Engineer: This site asks a binder to cover aromatic and aliphatic side chains while satisfying the polar groups and loop backbone beside them. The target is an AraC effector-binding domain-containing protein from Bacillales.

Its sequence is: MNFRFVSRESFKIVGIKKTSPIHKIGVFVPGIDQTTHEDMQTYFEQVTMEKVNEILYIAVDHTDNLVDYYFGFETTAECPKSLVELIISKQKWAVFNLSSTSPQTLYNTWYYLFSEWFPTNGYELVANAQFFRVLKVDASYELWVPVARSKL

The starting minibinder, 63 residues long, is: MRRRRRERRREAYREGVRLLEEPKEVFEKAEERAKESGDPILYLLVFLAFMVFIAQVIREILR

A model of the two together, with the target as the first chain:
């Protein structure tokens, strides 16, 4: 699987927040039942008056069996009242390109990450956000995973 | 002793994978819901929740 390392300073996203229990993932994942994904980009553009070229789908790990999900875009502008902001701290990322979001592709990706990539590359998964970056222009999907070199 | 730490870490990741022996069921359920809503994003949400779950399991094993 193709990947690259990216080190970034902290950055801000603005968007929508959802909180869900992390128990039997397929049962408790918050739905975007309104099917507003194509509408999210339009909505964000209307509310912020900025051009939105990508949507980030973010899960933030909490130790209390809760996961905060954020759906939004990166900006340095002031967050409007109707949205929330999240600061993602300075981090080294491993960035993986996905060919699709099919169930099989996603299953194969996580299996590769935990059975091969992490065990063999000398990096460990660290606590931070994990996210997909979805680019409208070329319909590309990037998985951003927070990593640090394993201490020996 | 450094060899032992590397082996412990590898075992933690393998155990995390092993504990997810039901990932097909989770993705099949997400696929059913995505078909009902027509929303491919449900697969991304399931994946992200899955990543957080595995991370928590690995941290618990290595505690």
């Amino acid at each position: 699987m193709n990947f690259r390392f990216v080190s970034r300073e902290s950055f801000k996203i603005v968007g929508i927040k959802k909180t869900s229990p992390i128990h039997k993932i397929g049962v408790f994942v918050p739905g975007i039942d309104q099917t507003t994904h194509e509408d999210m980009q339009t909505y964000f553009e209307q509310v912020t008056m900025e051009k939105v070229n990508e949507i980030l789908y973010i899960a933030v790990d909490h130790t209390d069996n809760l996961v905060d999900y954020y759906f939004g875009f990166e900006t340095t502008a002031e967050c409007p009242k109707s949205l929330v902001e999240l600061i993602i701290s300075k981090q080294k990322w491993a960035v993986f390109n996905l060919s699709s979001t099919s169930p099989q592709t996603l299953y194969n990706t996580w299996y590769y990450l935990f059975s091969e990539w992490f065990p063999t590359n000398g990096y460990e998964l660290v606590a931070n956000a994990q996210f997909f970056r979805v680019l409208k222009v070329d319909a590309s999907y990037e998985l951003w995973v927070p990593v640090a070199r394993s201490k020996l | 002793m450094r060899r032992r730490r590397r082996e412990r870490r590898r075992e933690a990741y393998r155990e995390g994978v092993r504990l997810l022996e039901e990932p097909k069921e989770v993705f099949e359920k997400a696929e059913e819901r995505a078909k009902e809503s027509g929303d491919p994003i449900l697969y991304l949400l399931v994946f992200l929740a899955f990543m957080v779950f595995i991370a928590q399991v690995i941290r618990e094993i290595l505690r």

Analyst: All structures and outcomes here are computed predictions, with no experimental confirmation. The binder starts with two helices joined by a loop. Helix 1 lies along the target's Y107, W110, Y111 and F114, while helix 2 reaches from that patch to the strands carrying Y57 and D61.

Engineer: What does Y13M/L48Y/R59K do?

Analyst: It ranks far lower than the start. Originally, Y13 rests on the target's F114 and F118, L48 sits against its strands around A59 and F132, and R59 forms a salt bridge with its D61. The mutant cannot be placed reliably, so there are no new contacts to show which mutation hurts.

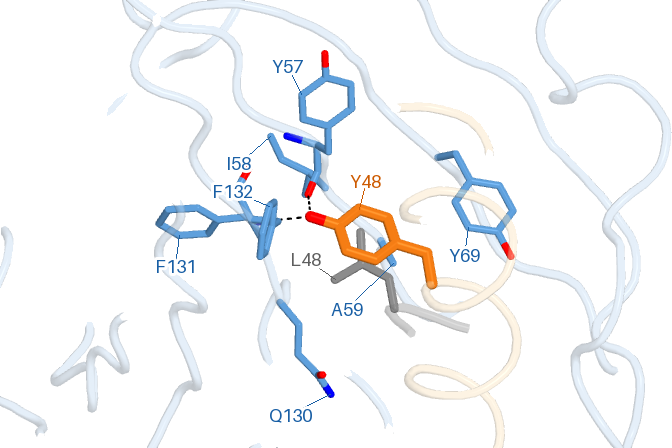
L48Y near the target's Y57, A59 and F132, with the old side chain gray, the new one orange and target residues blue. Throughout, dashed lines are the polar contacts of just the one model drawn; the text counts only contacts that most of the models share.

Engineer: And P23N/L42K/V46E on the starting design?

Analyst: That mutant ranks far higher, and all three mutations carry forward. In helix 1, position 23 leaves the target's Y107 and W110 to graze G26 and V27, while the binder's L20 gains the target's Y107 and Y111. In helix 2, E46 lies against the target's F28, where valine only brushed V29. Loop position 42 has no lasting contact either way. Helix 1 may settle better without proline, but the effects are not separated.

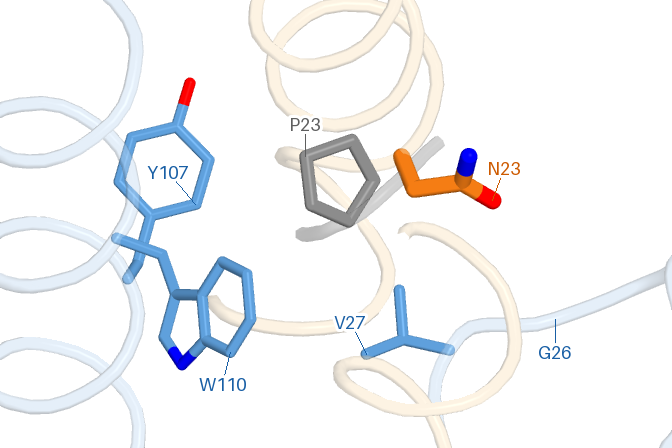
P23N with the target's G26, V27, Y107 and W110.

Engineer: How does R2Y/L20Y/A55G compare?

Analyst: Far lower than the best design so far. Y2 loses arginine's hydrogen bond to the target's L152 backbone. Y20 keeps the target's Y107 and W110 but loses Y111, as does the binder's E21. Position 55 makes little contact either way, though glycine could destabilize helix 2.

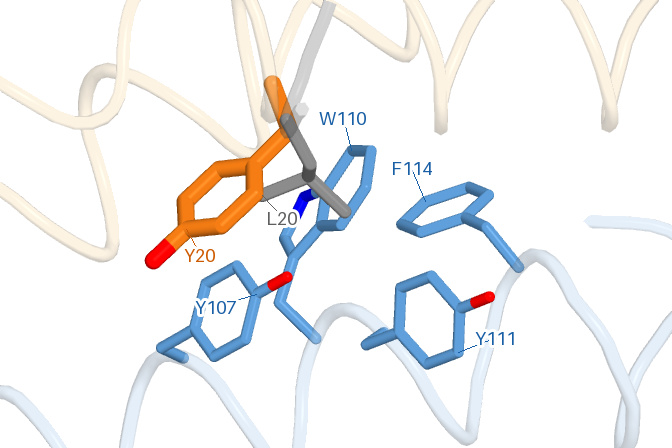
L20Y beside the target's Y107, W110, Y111 and F114.

Engineer: What about A49N/V52A/A55F, all in helix 2?

Analyst: This ranks higher and becomes the best design so far. Where alanine simply touched the target's Y69, N49 hydrogen bonds to it and to the backbone of P21 and H23, a natural role for an amide. A52 retains the target's I22 and V67 but drops D61. F55 reaches the target's W110, L125, A127 and Q130, apparently filling space that alanine left open.

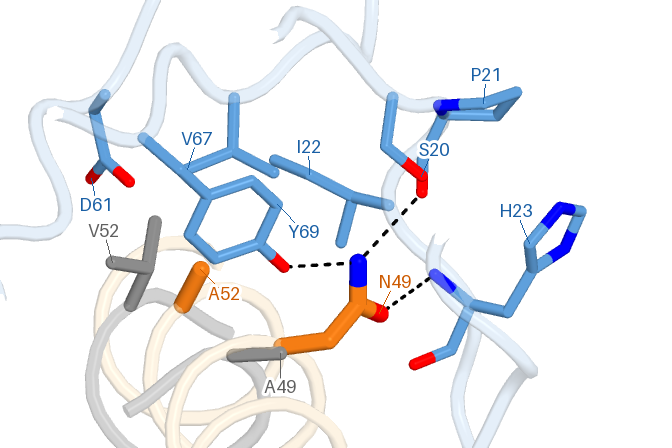
A49N/V52A among the target's P21, I22, H23, V67 and Y69.

Engineer: What happens with L48I alone?

Analyst: The ranking is about level, so leucine stays. Isoleucine keeps the target's A59 and F132 and trades Y57 and Q130 for Y69. This strand surface seems to accept either aliphatic shape.

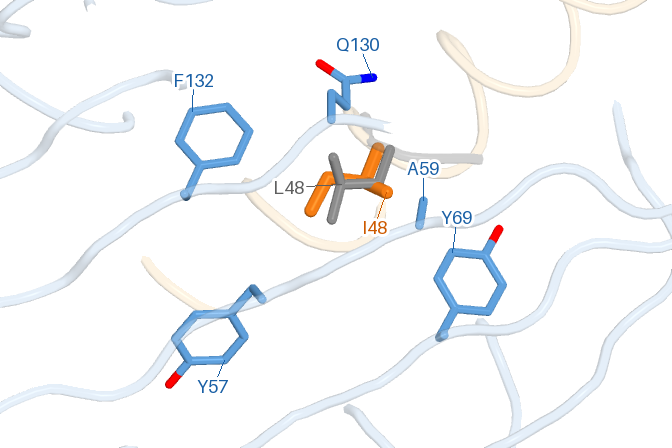
L48I against the target's Y57, A59, Y69 and F132.

Engineer: And R2Y/L44T/M51Y?

Analyst: It ranks lower. Y2 again gives up the hydrogen bond to the target's L152. T44 gains one to the target's T101 backbone but leaves Y57, and Y51 keeps the target's W110 while losing F114. A rigid ring may fit there less well than flexible methionine, although any of the mutations could be responsible.

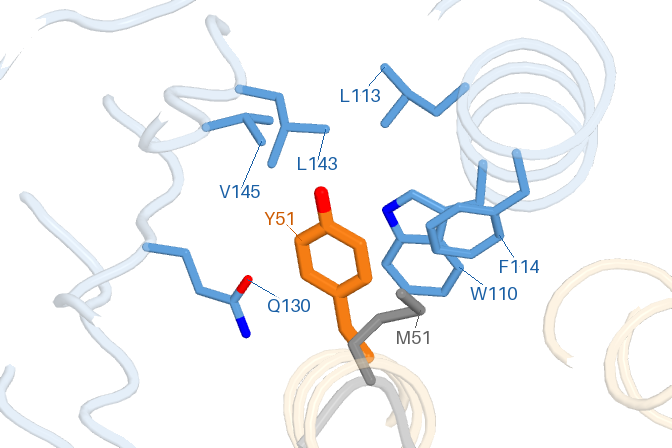
M51Y near the target's W110, F114 and Q130.

Engineer: Where does E46A land?

Analyst: Lower than the best design so far. The direct contacts explain little: glutamate here only skims the target's G26 and V27, and alanine skims F28. Elsewhere, the binder's L20 loses the target's F114 and its F55 loses the target's W110, suggesting an indirect shift.

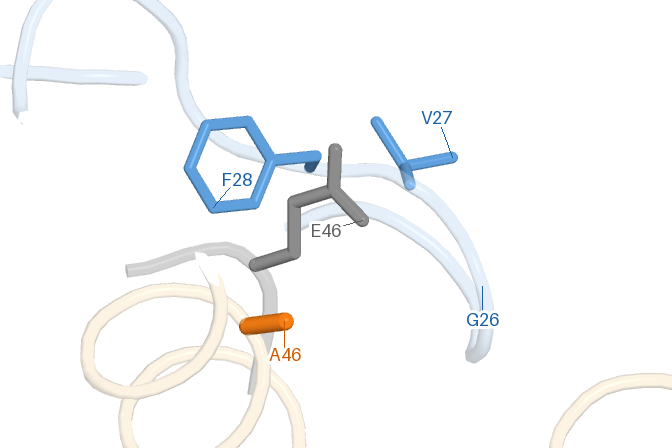
E46A beside the target's G26, V27 and F28.

Engineer: How does G16M/L20A/I54M fare?

Analyst: This mutant ranks lower. M16 leans on the target's F114, which glycine hardly reached, and position 54 keeps its contact with that ring. A20, however, loses leucine's contacts with the target's Y111 and F114. Added bulk at 16 may not replace the coverage lost at 20.

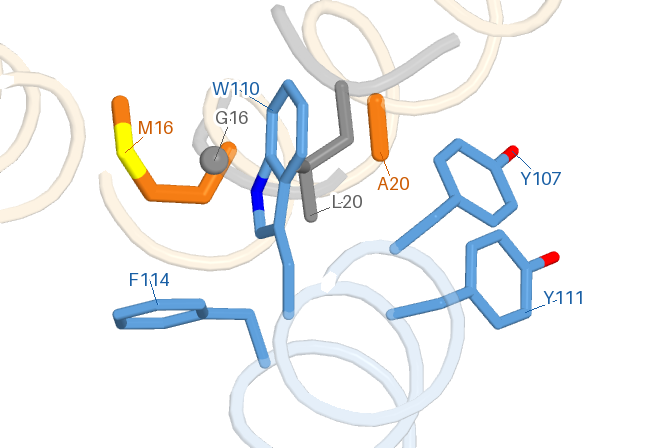
G16M/L20A with the target's Y107, W110, Y111 and F114.

Engineer: What of I41L, in the binder's loop?

Analyst: It ranks higher and is carried forward. Both isomers touch the target's Y57, so that contact does not explain the gain. The binder's Y43 picks up the target's F28, and its L45 gains a backbone hydrogen bond to the target's Y69. Moving the side chain's branch point may let the loop sit differently.

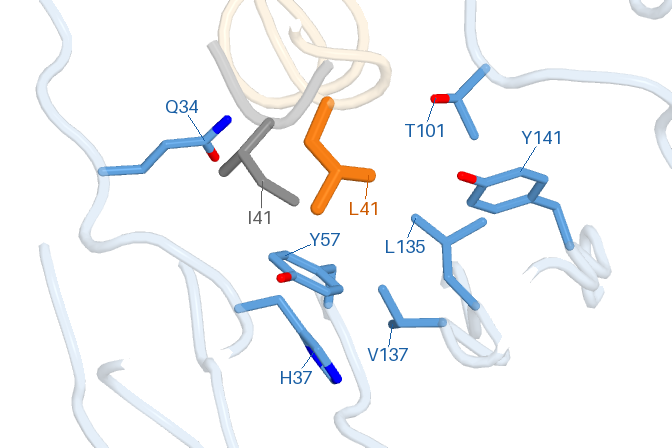
I41L near the target's H37, Y57 and Y141.

Engineer: With that in place, how does R5Q/L20I/F47W do?

Analyst: It comes out far lower, for reasons the contacts leave unclear. Q5 loses only glancing contacts, I20 meets the same target aromatics as leucine, and W47 keeps the target's L106 and W110 while adding P103. Tryptophan's bulk or isoleucine's weaker helix preference could be costly.

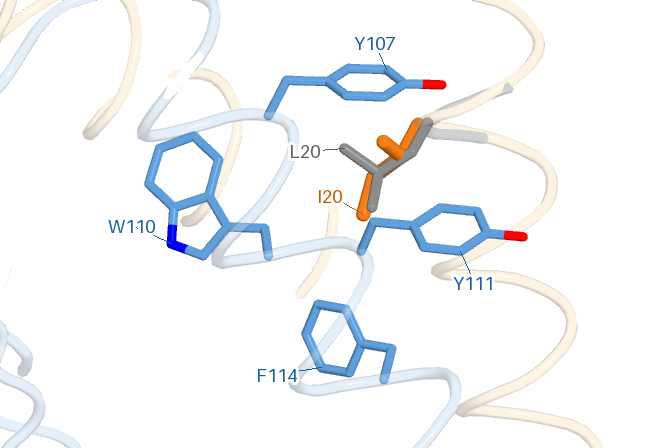
L20I against the target's Y107, W110, Y111 and F114.

Engineer: And F50Q?

Analyst: Its rank is essentially unchanged, and F50 stays. Phenylalanine only grazes the target's G26, whereas glutamine hydrogen bonds to the backbone of G26 and V27. Hydrogen bonds to the target's T101 and Y69 disappear elsewhere, perhaps cancelling that gain.

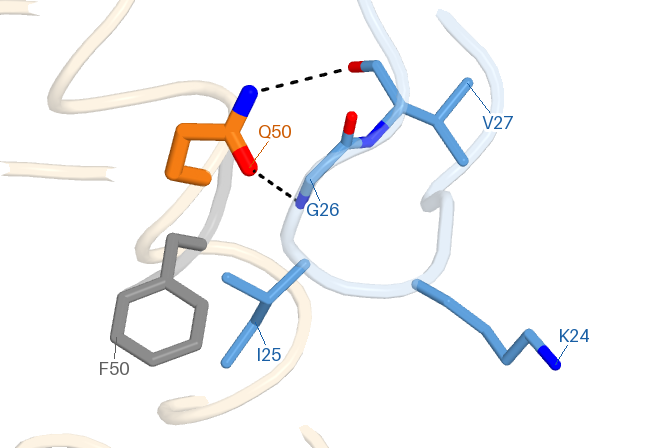
F50Q beside the target's K24, I25, G26 and V27.

Engineer: What does the reversion F55A do?

Analyst: It lowers the ranking. Alanine keeps the target's A127 but no longer reaches W110 or L125. Because this mutation stands alone, it shows that F55 contributes in the best design so far, probably by covering those hydrophobic side chains.

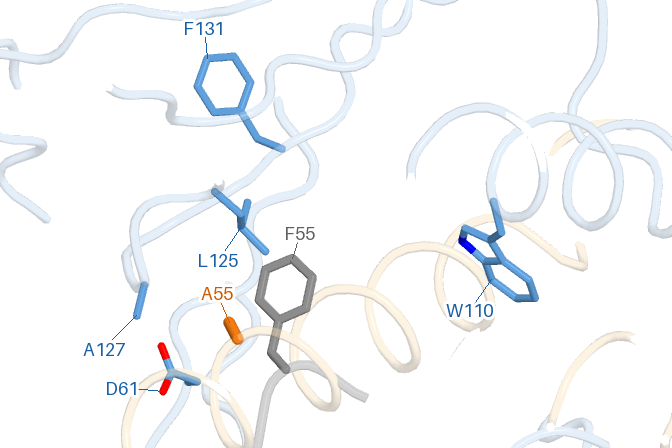
F55A with the target's W110, L125 and A127.

Engineer: How about E31Q/A52F/F53Y?

Analyst: That combination ranks lower. Q31 preserves glutamate's contacts with the target's S102, P103 and Q104. F52 spreads onto the target's A59, V60 and D61, while Y53 keeps the target's K24 but loses I22. Crowding at 52 or lost packing at 53 is plausible, but neither is isolated.

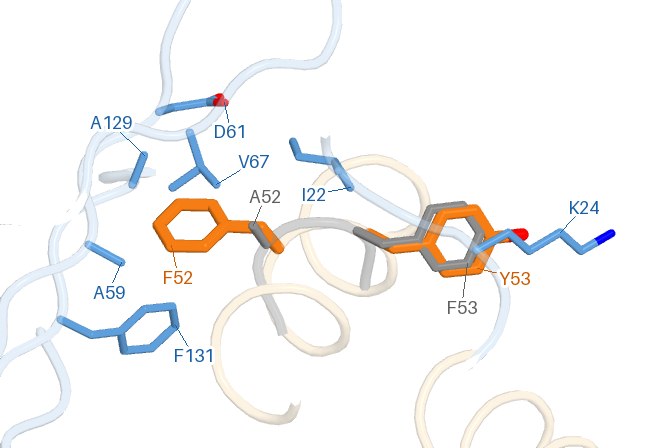
A52F/F53Y near the target's I22, K24, D61 and V67.

Engineer: What comes of E21N/F27G/M51I?

Analyst: A far lower rank. N21 hydrogen bonds to the target's Y107 instead of Y111, and I51 loses the target's F114. G27 gives up the ring's packing against the target's F28, P103 and Y107, and the binder's E31 loses its hydrogen bonds too. Glycine may both leave a gap and loosen helix 1.

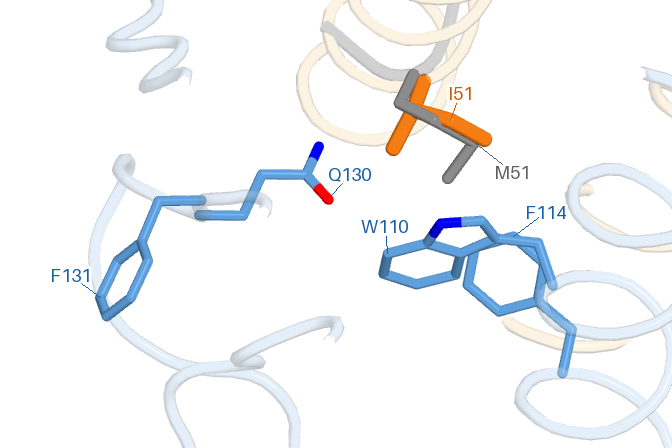
M51I beside the target's W110, F114 and Q130.

Engineer: And G16M/E21D/V26E, all in helix 1?

Analyst: The mutant ranks lower. M16 again meets the target's F114, and the binder's L20 again loses it, so the two may compete. The shorter D21 misses the hydrogen bond to the target's Y111. E26 touches the target's G26, abandoning valine's hydrophobic partners V27 and F28.

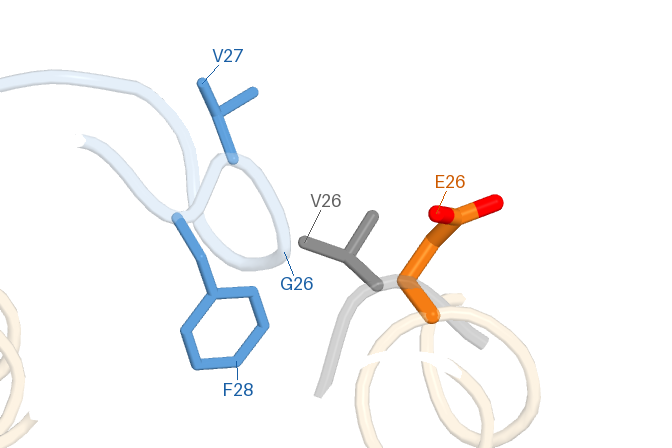
V26E with the target's G26, V27 and F28.

Engineer: Where does E21N/E31K/F55L rank?

Analyst: Far lower than the best design so far. N21 loses the hydrogen bond to the target's Y111. K31 bonds to the target's Q104 but leaves S102 and P103, and L55 keeps the target's L125 without reaching W110. Separate patches change together, so the cost may be shared.

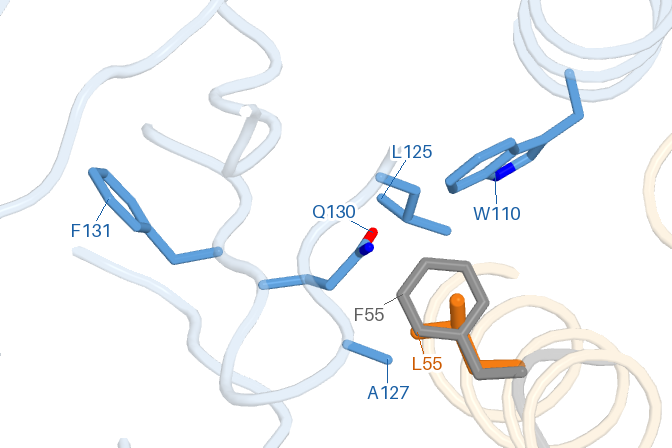
F55L among the target's W110, L125, A127 and Q130.

Engineer: What about R5Y/E46V/F55W?

Analyst: It also ranks far lower. Y5 gains a hydrogen bond to the target's E124, but V46 retains only F28 of the target's F28 and V29. W55 leaves the target's W110 and A127 for N128, Q130 and P146. The larger ring may not fit where phenylalanine does, though the reversion at 46 could matter as well.

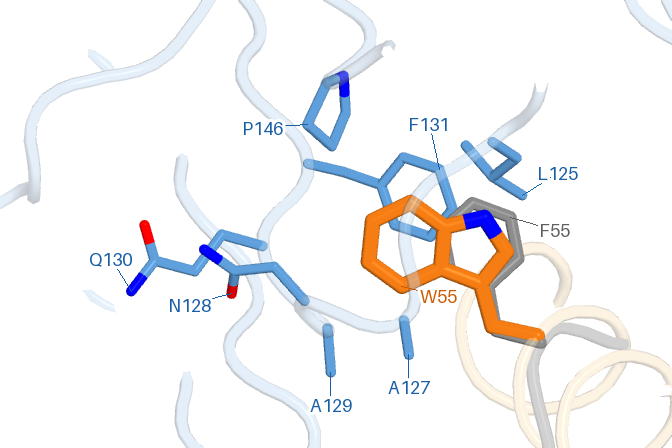
F55W near the target's L125, N128, Q130 and P146.

Engineer: How does F47I do by itself?

Analyst: Isoleucine ranks lower. It still touches the target's L106 and W110 and adds P103, but the binder's P40, Y43 and L48 lose contacts with the target's T101, P103 and A59, respectively. Phenylalanine's particular size and flat shape may help seat the loop and the start of helix 2.

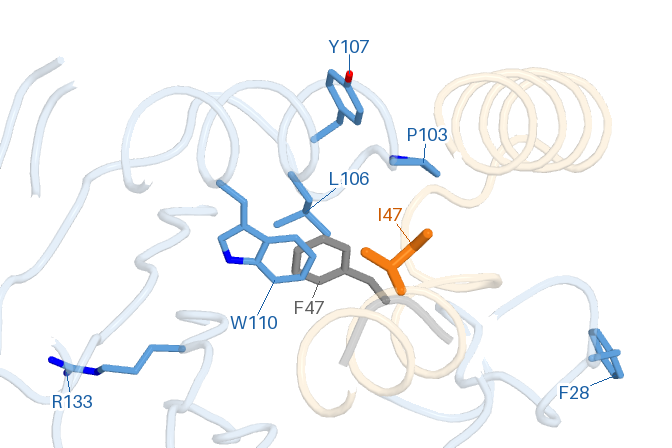
F47I against the target's P103, L106 and W110.

Engineer: And E31D/L41A/R59K?

Analyst: This one ranks lower. D31 loses the hydrogen bond to the target's S102. K59 keeps the salt bridge with the target's D61 but loses arginine's bond to the A127 backbone. A41 still touches the target's Y57, yet the neighboring contacts that arrived with L41 vanish. Each shorter side chain seems to do only part of the job.

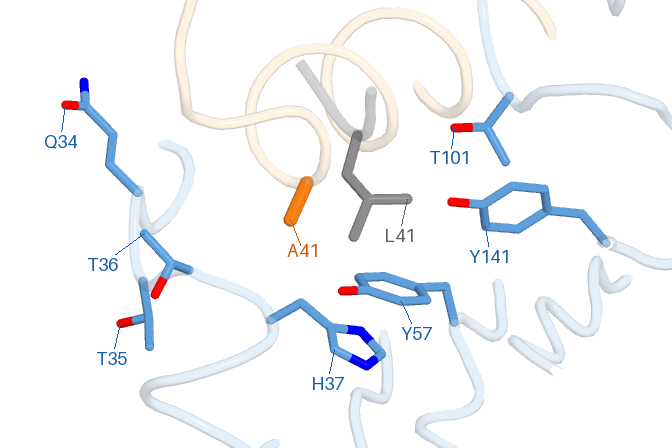
L41A near the target's H37, Y57, T101 and Y141.

Engineer: Which design is best overall?

Analyst: The one carrying P23N/I41L/L42K/V46E/A49N/V52A/A55F. It ranks far higher than the start, and its interface is predicted with confidence.

Its sequence is: MRRRRRERRREAYREGVRLLEENKEVFEKAEERAKESGDPLKYLLEFLNFMAFIFQVIREILR

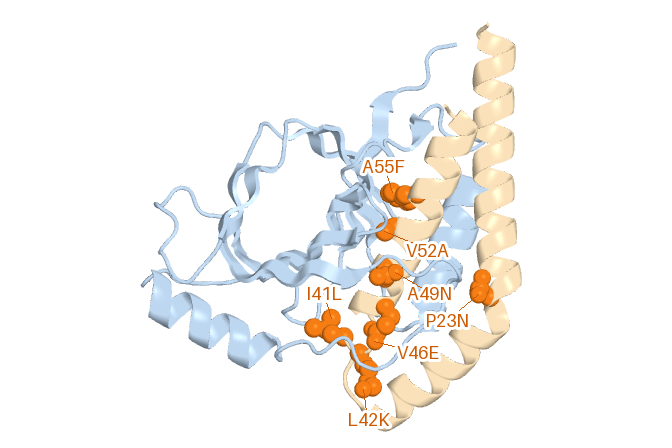
The whole final complex, with the target pale blue, the binder pale orange and side chains that differ from the start as orange spheres.

Engineer: So what does this target want from a binder?

Analyst: The predictions favor closely fitted hydrophobic side chains over the target's Y107, W110, Y111 and F114. Single mutations support phenylalanine at binder positions 47 and 55, along with leucine at 41 and glutamate at 46 away from that patch. The case for the binder's L20, F27 and M51 rests on combined mutations.

Around that core, the favored design has polar groups with enough reach: E21 to the target's Y111, E31 to its S102 and Q104, N49 to its Y69 and nearby backbone, and R59 to its D61 and A127. These, like N23 and the small A52, are supported only in combination. Position 48 tolerates isoleucine, and 50 tolerates glutamine.

The predictions disfavor mutants that put glycine in the contacting helices, shorten those polar side chains, or place larger rings at 20, 47, 48, 51, 52 or 55. Touching more of the target does not by itself raise a design's rank.